# Fitting a minibinder to a bacterial GST C-terminal domain

A helical protein surface that mixes hydrocarbon, polar and charged side chains poses a chemical problem: a partner must bury the greasy parts while replacing any hydrogen bonds it takes from water. Here the target is a bacterial GST C-terminal domain-containing protein, and the binder is a 92-residue helical miniprotein. Every structure and outcome below is a model's prediction, untested by experiment.

Target sequence: MERYHLQEWLNFITAELHKQFSPLFQSTTPAEYKETLKEKIGQRFDWVGHQLKGKDYLMGSTFTVADAYLFTMLTWTKHVGIDLARWPVLTAYQARVAARPKVREAMIAEGLIKQSDRVTA

Starting binder: HDEEERELARLLLLLAIVIYVLQAVYRGARRAGAGDPRYLRYLYRLLLRALKRAAEEFGISRHQRRHYRLILRIIFAEFLSDVEERERRRRQ

Computed backbone of the complex, before any changes:
Amino acid sequence: MERYHLQEWLNFITAELHKQFSPLFQSTTPAEYKETLKEKIGQRFDWVGHQLKGKDYLMGSTFTVADAYLFTMLTWTKHVGIDLARWPVLTAYQARVAARPKVREAMIAEGLIKQSDRVTA
Amino acid sequence: HDEEERELARLLLLLAIVIYVLQAVYRGARRAGAGDPRYLRYLYRLLLRALKRAAEEFGISRHQRRHYRLILRIIFAEFLSDVEERERRRRQ
Repeated sequence: MERYHLQEWLNFITAELHKQFSPLFQSTTPAEYKETLKEKIGQRFDWVGHQLKGKDYLMGSTFTVADAYLFTMLTWTKHVGIDLARWPVLTAYQARVAARPKVREAMIAEGLIKQSDRVTA
Repeated sequence: HDEEERELARLLLLLAIVIYVLQAVYRGARRAGAGDPRYLRYLYRLLLRALKRAAEEFGISRHQRRHYRLILRIIFAEFLSDVEERERRRRQ
């Protein structure tokens, strides 16, 4: 195992990203609190982006369940008003994972992207 | 406070179950390299039903459940494809 074991990545994504996203989906969460949460998520994105430098995926060259989880969290950013373009490493990572044929297939099956964007296969 | 803590605990428990299952499937597919694809599809369907029941029982929203389902779909799509390809190549 490298610096970060798979379980440590899964725990980080759960506690530091997923938990902070949940209140952003609720209309009753006060606006000032939502801004605080976005700042905290942004700090976590800074750190994740740094860890991904020089790596295709969280564990290196191998796609793992941690990447499926992180990718799912990144798809939430547009729904809560976080502009992922602020983090070029994460933007490139998201595109890299989204380009995987099986990830694209899963996104279509969940109705998150359209089949019509599949011009070449 | 107490309700938010209980909701968080349910979410963490459900994620722990999903993560545990995904790790087991991932390790099995890598280790065996030859796991029966039909058995893996059966496990996948069983886990989707278990996720649905757990989400409803623990009060996880329909929106959040959809995203947990996405995690499972990605992992099984990635694992099953690799297992089926390795099996096809070994049988040739």

Each step changes the parent, meaning the best design so far. Residues belong to the binder unless marked as the target's.

## Helices 1 and 3

Step 1 makes E7→Y/R69→A/L70→H/R73→L in the starting design, which has no reliable placement and hence no assignable contacts. With these changes, the target is predicted to find the binder a looser partner. The placement remains uncertain, so contacts offer no explanation, and the parent stays.

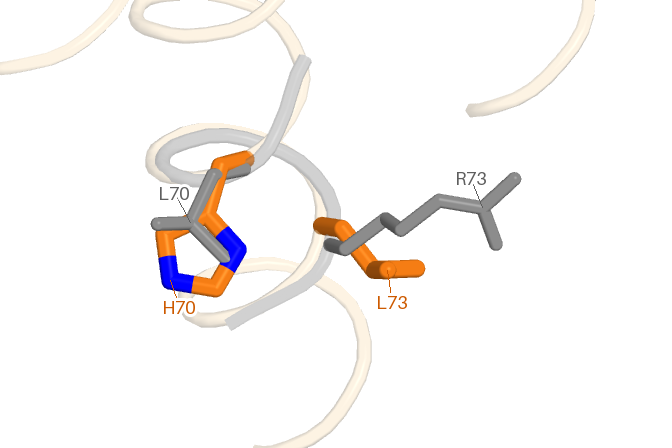
L70→H/R73→L with the old binder overlaid on the new pose, in the close-up colours of gray for old side chains, orange for new and blue for target residues, none of which is near enough to draw here. Throughout, dashed lines are the polar contacts of just the one model drawn; the discussion ignores those that don't recur across predictions.

Step 2 tries E7→Q/R73→E/I75→M/S81→R on the same unplaced parent. Bearing these substitutions, the binder is expected to bind less strongly. Again no trustworthy pose emerges to suggest why, and the changes are dropped.

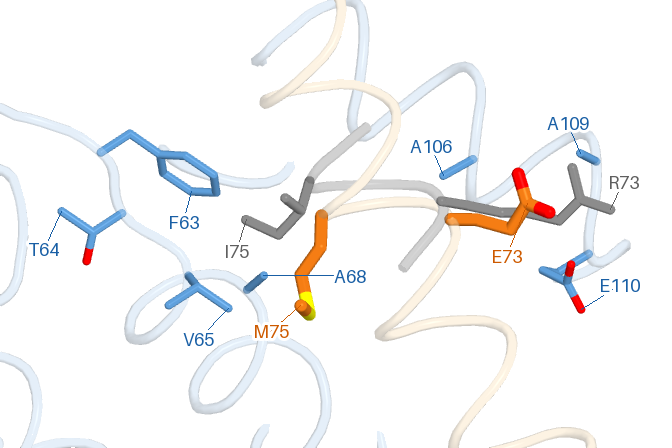
R73→E/I75→M with target V65, A68, A106 and E110.

Step 3 introduces I19→Q/Y20→G/Q64→E/R66→Q, still with no known contacts to lose. Against the parent, this is predicted to make a better binder, and it becomes the new parent. A defined pose appears. Q19 hydrogen-bonds to target N11 and T14, E64 rests on target W76, and Q66 bonds to the backbone of target E110 while touching target L112. G20 has no steady partner. The new hydrogen bonds may fix the helices' alignment, though no change is isolated.

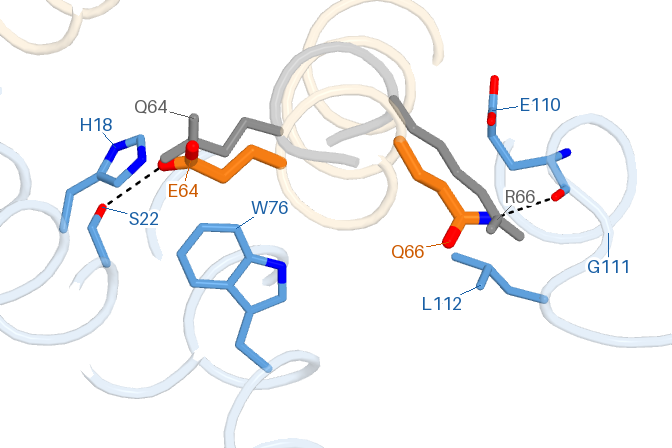
R66→Q/Q64→E with target H18, S22, W76, E110 and L112.

## Helix 3, from target W76 to R100

Step 4 is G59→R/H67→G. G59 lies in a loop without steady target contact, while H67, on helix 3, presses against target T72 and W76. Carrying these changes, the modelled complex appears far more stable, and both are kept. R59 finds no partner and G67 only grazes the same pair, but E64 gains target F25 and S81 hydrogen-bonds to target K102. Removing the histidine ring plausibly lets the helix seat better, although R59 may contribute.

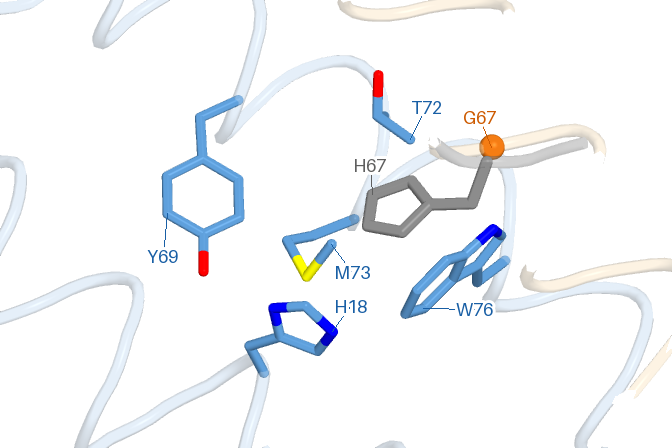
H67→G with target H18, Y69, T72 and W76.

Step 5 makes S61→W/I71→V/R73→V/A77→Q. Loop residue S61 brushes target F25, I71 sits on target Y69 and T72, R73 forms a salt bridge with target E110, and A77 touches target K102. This binder is predicted to underperform the parent by a wide margin and is set aside. W61, V71 and Q77 all find packing partners, but V73 cannot form the salt bridge, and Q66 and L70 also lose target E110. Weakening that patch may outweigh the added packing.

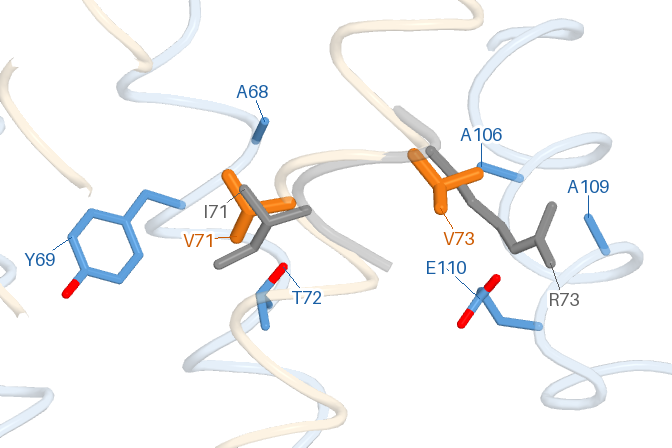
R73→V/I71→V with target Y69, T72, A106 and E110.

Step 6 tries L15→A/E64→M/Y68→F/E78→G. L15, on helix 1, covers target T14 and H18. E64 and Y68 flank target W76 and hydrogen-bond to target S22 and H18, respectively, while E78 pairs with target R100. Assuming the binder acquires these changes, the complex is expected to be far less stable, so the parent stands. No dependable pose survives, probably because packing and several polar anchors disappear together.

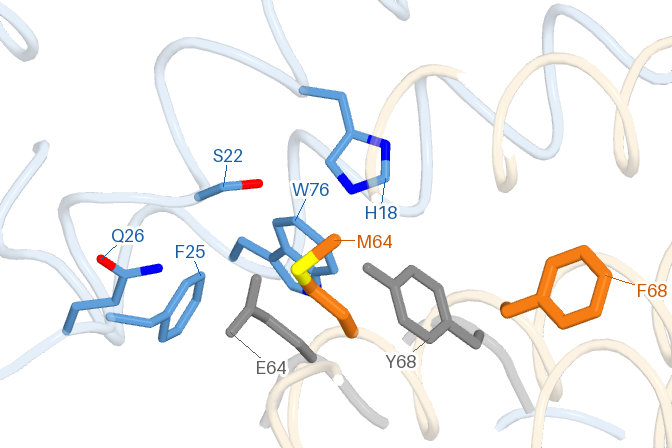
E64→M/Y68→F with target H18, S22, F25 and W76.

Step 7 is V21→A/H63→I. V21 has no steady target contact, whereas H63 lies against target F25 and H79 and makes a backbone hydrogen bond to target W76. If these changes are made, the target is predicted to find an essentially unchanged partner, and the parent is retained. A21 stays out of contact. I63 keeps the packing without the hydrogen bond, suggesting that nonpolar bulk suffices here.

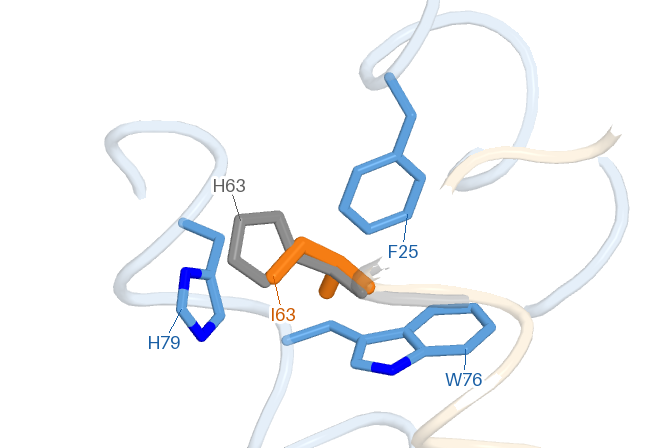
H63→I with target F25, W76 and H79.

Step 8 makes E64→L/I75→Y/E78→Q. E64 bonds to target S22, I75 rests on target V65, and E78 holds the salt bridge to target R100. So substituted, the binder is computed to bind far less strongly and is discarded. The pose shifts: L64 meets target H18 and W76 but loses the serine bond, Y75 spreads onto target T64, and Q78 offers the arginine only a neutral hydrogen bond. As in step 6, both glutamates are gone, which points to their importance, though the larger tyrosine could also displace the helix.

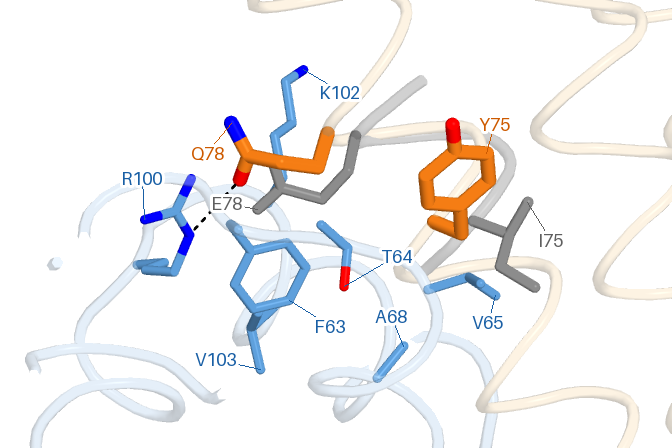
E78→Q/I75→Y with target F63, T64, V65 and R100.

## The interface margins and target H18

Step 9 tries E4→A/R27→A on helix 1. E4 has no steady partner, and R27 sits near the like charge of target R3. Against the parent, predicted binding is about the same, and neither change is kept. Neither alanine contacts the target, and the repulsion removed seems to matter little.

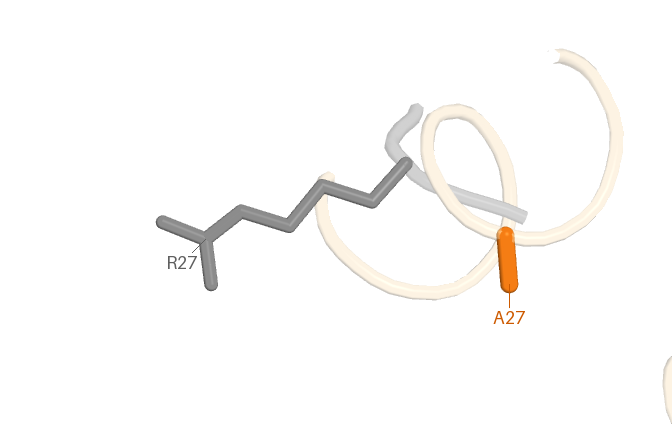
R27→A with the old binder overlaid on the new pose and no target residue close enough to draw.

Step 10 pairs V25→F/H63→I. V25, on helix 1, makes no lasting target contact, and H63 still lies on target F25 and H79. With this pair, the modelled complex appears more stable, giving a new parent. I63 packs as in step 7, and the binder's F25 stays off the target. Elsewhere I71 gains target A68, while S81 loses its hydrogen bond. Since I63 brought no net gain earlier, the phenylalanine may help indirectly through the binder's own packing, but the contacts do not settle this.

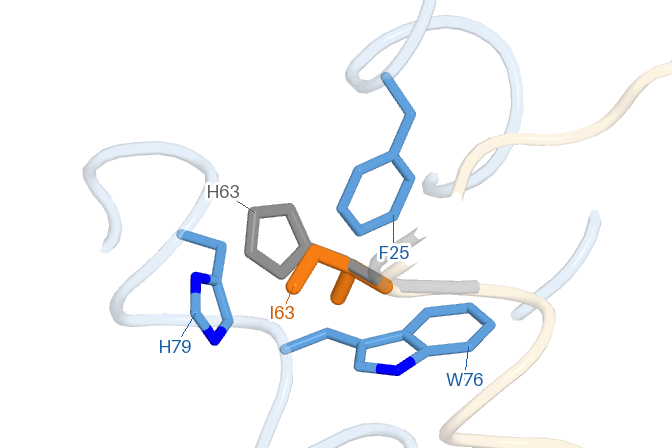
H63→I with target F25, W76 and H79.

Step 11 is I63→V/Y68→H. I63 sits on target F25 and H79, and Y68 lies against target W76 and H18, hydrogen-bonding to the latter. This variant is predicted to underperform the parent and is dropped. V63 keeps the same partners, but H68 scarcely reaches target H18, and Q19 loses bonds to target T14 and the backbone of target L10. The shorter side chains may give up contact without adequate replacement.

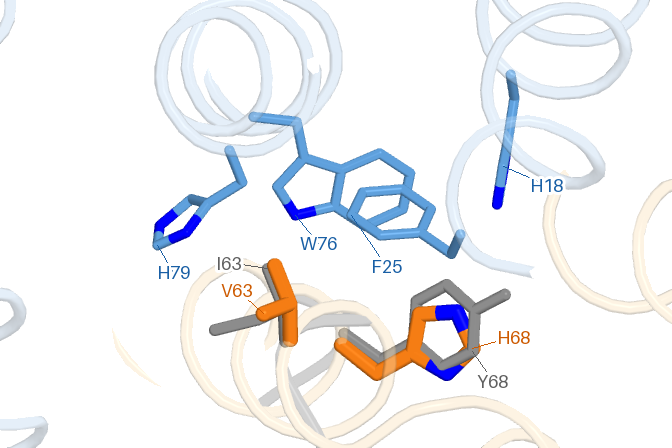
I63→V/Y68→H with target H18, F25, W76 and H79.

Step 12 makes V18→L/L22→N on helix 1, where V18 touches target H18 and L22 touches target Y69. Given these changes, the complex is expected to be less stable, so the parent remains. L18 now meets target Y69 and N22 meets target V65, while L12 and L15 lose target K19 and L15 also leaves target H18. Helix 1 seems to slip, with nothing to offset its lost packing.

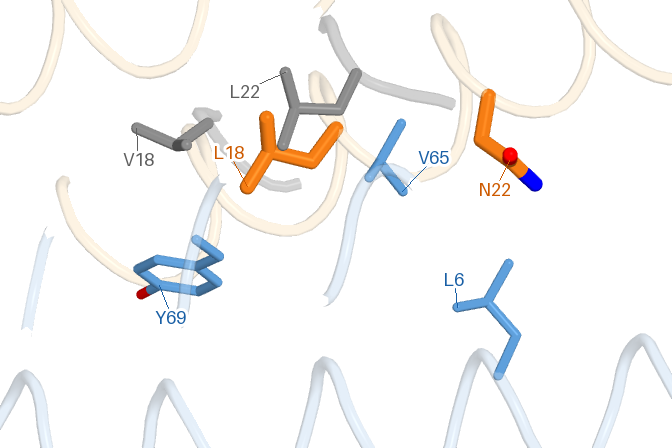
L22→N/V18→L with the old binder overlaid on the new pose, beside target L6, V65 and Y69.

Step 13 tries L22→S/L48→R/Y68→D/S81→D. L22 contacts target Y69, Y68 contacts target H18 and W76, S81 contacts target K102, and L48, on helix 2, has no steady partner. The target is predicted to find this a roughly unchanged partner, and the parent is kept. S22 moves to target V65, D68 only skims target H18, and L12 and L15 again lose packing. However, R48 forms a salt bridge with target E110, and D81 with target K102. These charge pairs may repay the losses, so neither L22 nor Y68 looks indispensable.

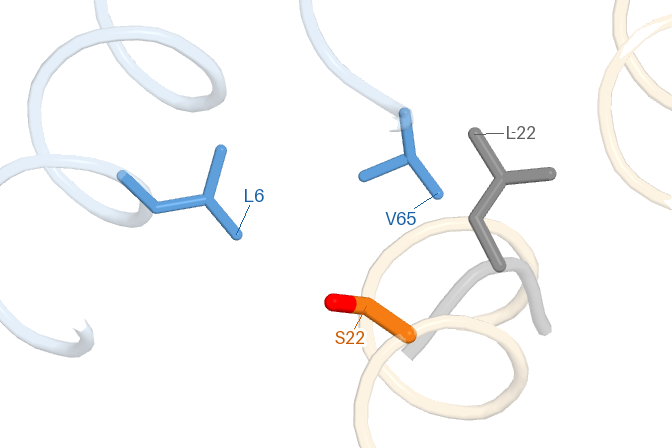
L22→S with the old binder overlaid on the new pose, beside target L6 and V65.

## The surface from target V65 to K102

Step 14 is L11→M/Q19→F/I74→V/I75→V. L11 touches target S22 and P23, and Q19 hydrogen-bonds to target Q7, N11 and T14. I74 nestles among target F63, A68, F71 and V103, with I75 on target V65. Bearing these changes, the binder is predicted to bind far less strongly and is not retained. M11 and F19 have no steady partners, V74 loses target F71, and V75 keeps its contact. Phenylalanine cannot replace the amide's hydrogen bonds, a likely cost alongside the thinner packing.

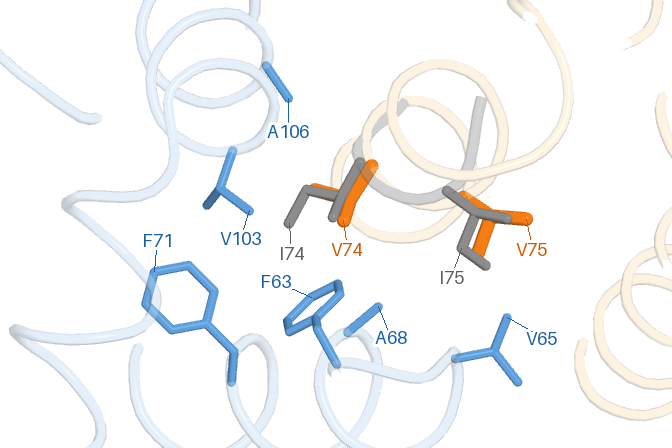
I74→V/I75→V with target F63, V65, A68, F71 and V103.

Step 15 makes I17→A/A55→R/D82→R, one change per helix, all at positions without steady target contact. Against the parent, this is predicted to leave a far poorer binder, and it is dropped. Only R82 approaches the target, grazing its like-charged K102, yet the pose shifts and L15 loses target T14 and H18. Disturbed packing within the binder is a possible cause that these contacts cannot confirm.

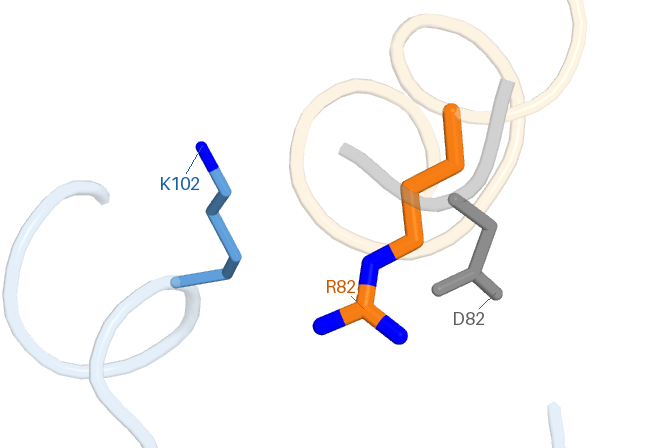
D82→R with target K102.

Step 16 combines L22→N/I75→V, whose old side chains rest on target Y69 and V65, respectively. Carrying both, the modelled complex appears less stable, and the parent stays. Both new residues touch target V65, while L12 and L15 lose target K19. The echo of steps 12 and 13 suggests that a polar residue at 22 unsettles helix 1, here without compensating salt bridges.

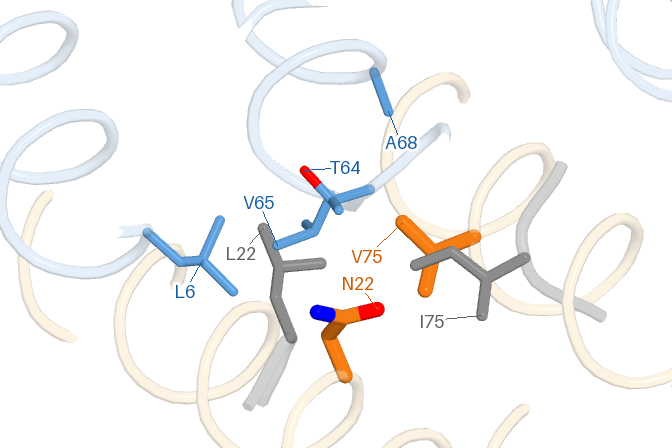
L22→N/I75→V with the old binder overlaid on the new pose, beside target L6, T64, V65 and A68.

Step 17 tries E4→A/L14→F/A77→L. E4 and L14 have no steady target contact, and A77 touches target K102. This binder is predicted to outperform the parent, and the changes are kept. A4 and F14 remain off the target, but L77 extends across target K102, E105 and A106, probably covering the hydrocarbon parts of the charged side chains. E64 gains a hydrogen bond to target H18, while Q19 and Q66 lose some of theirs. The leucine is a plausible contributor, though it is never tested alone.

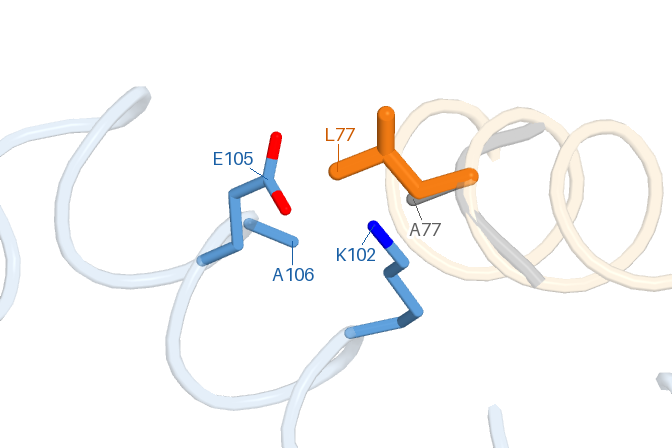
A77→L with target K102, E105 and A106.

## The whole interface

The best design carries the changes of steps 3, 4, 10 and 17. It has a confidently modelled interface and is predicted to bind far better than the start.

Final binder: HDEAERELARLLLFLAIVQGVLQAFYRGARRAGAGDPRYLRYLYRLLLRALKRAAEEFRISRIERQGYRLILRIIFLEFLSDVEERERRRRQ

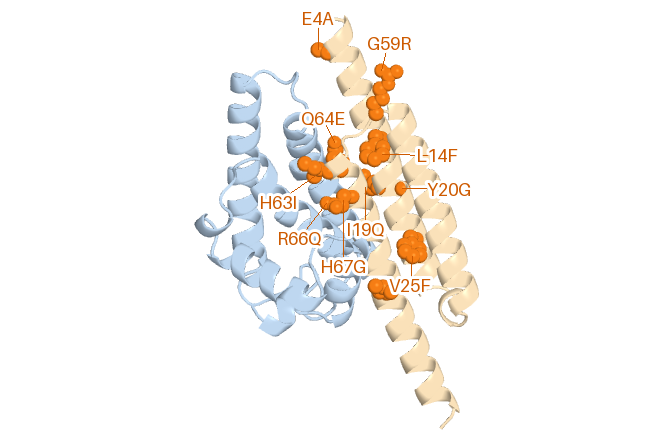
The final complex, with the target pale blue, the binder pale orange and side chains that differ from the start as orange spheres.

Because changes come in groups, individual preferences remain inferences. On helix 3, the predictions favor aliphatic side chains at 70, 71, 74 and 75 against the target surface around F63, V65, A68 and F71, with I63 and L77 packing at either end. They favor minimal bulk at 67, E64 for hydrogen bonds to target S22 and H18, arginines at 69 and 73 facing target E110, and E78 facing target R100. On helix 1, they favor Q19 beside target N11, leucines at 11, 12, 15 and 22, and Y26 against target L6 and V65.

The predictions argue against stripping these polar anchors, or placing a polar residue at 22 without compensation. They also caution against treating positions outside the interface as free, since changes there can move the whole modelled pose.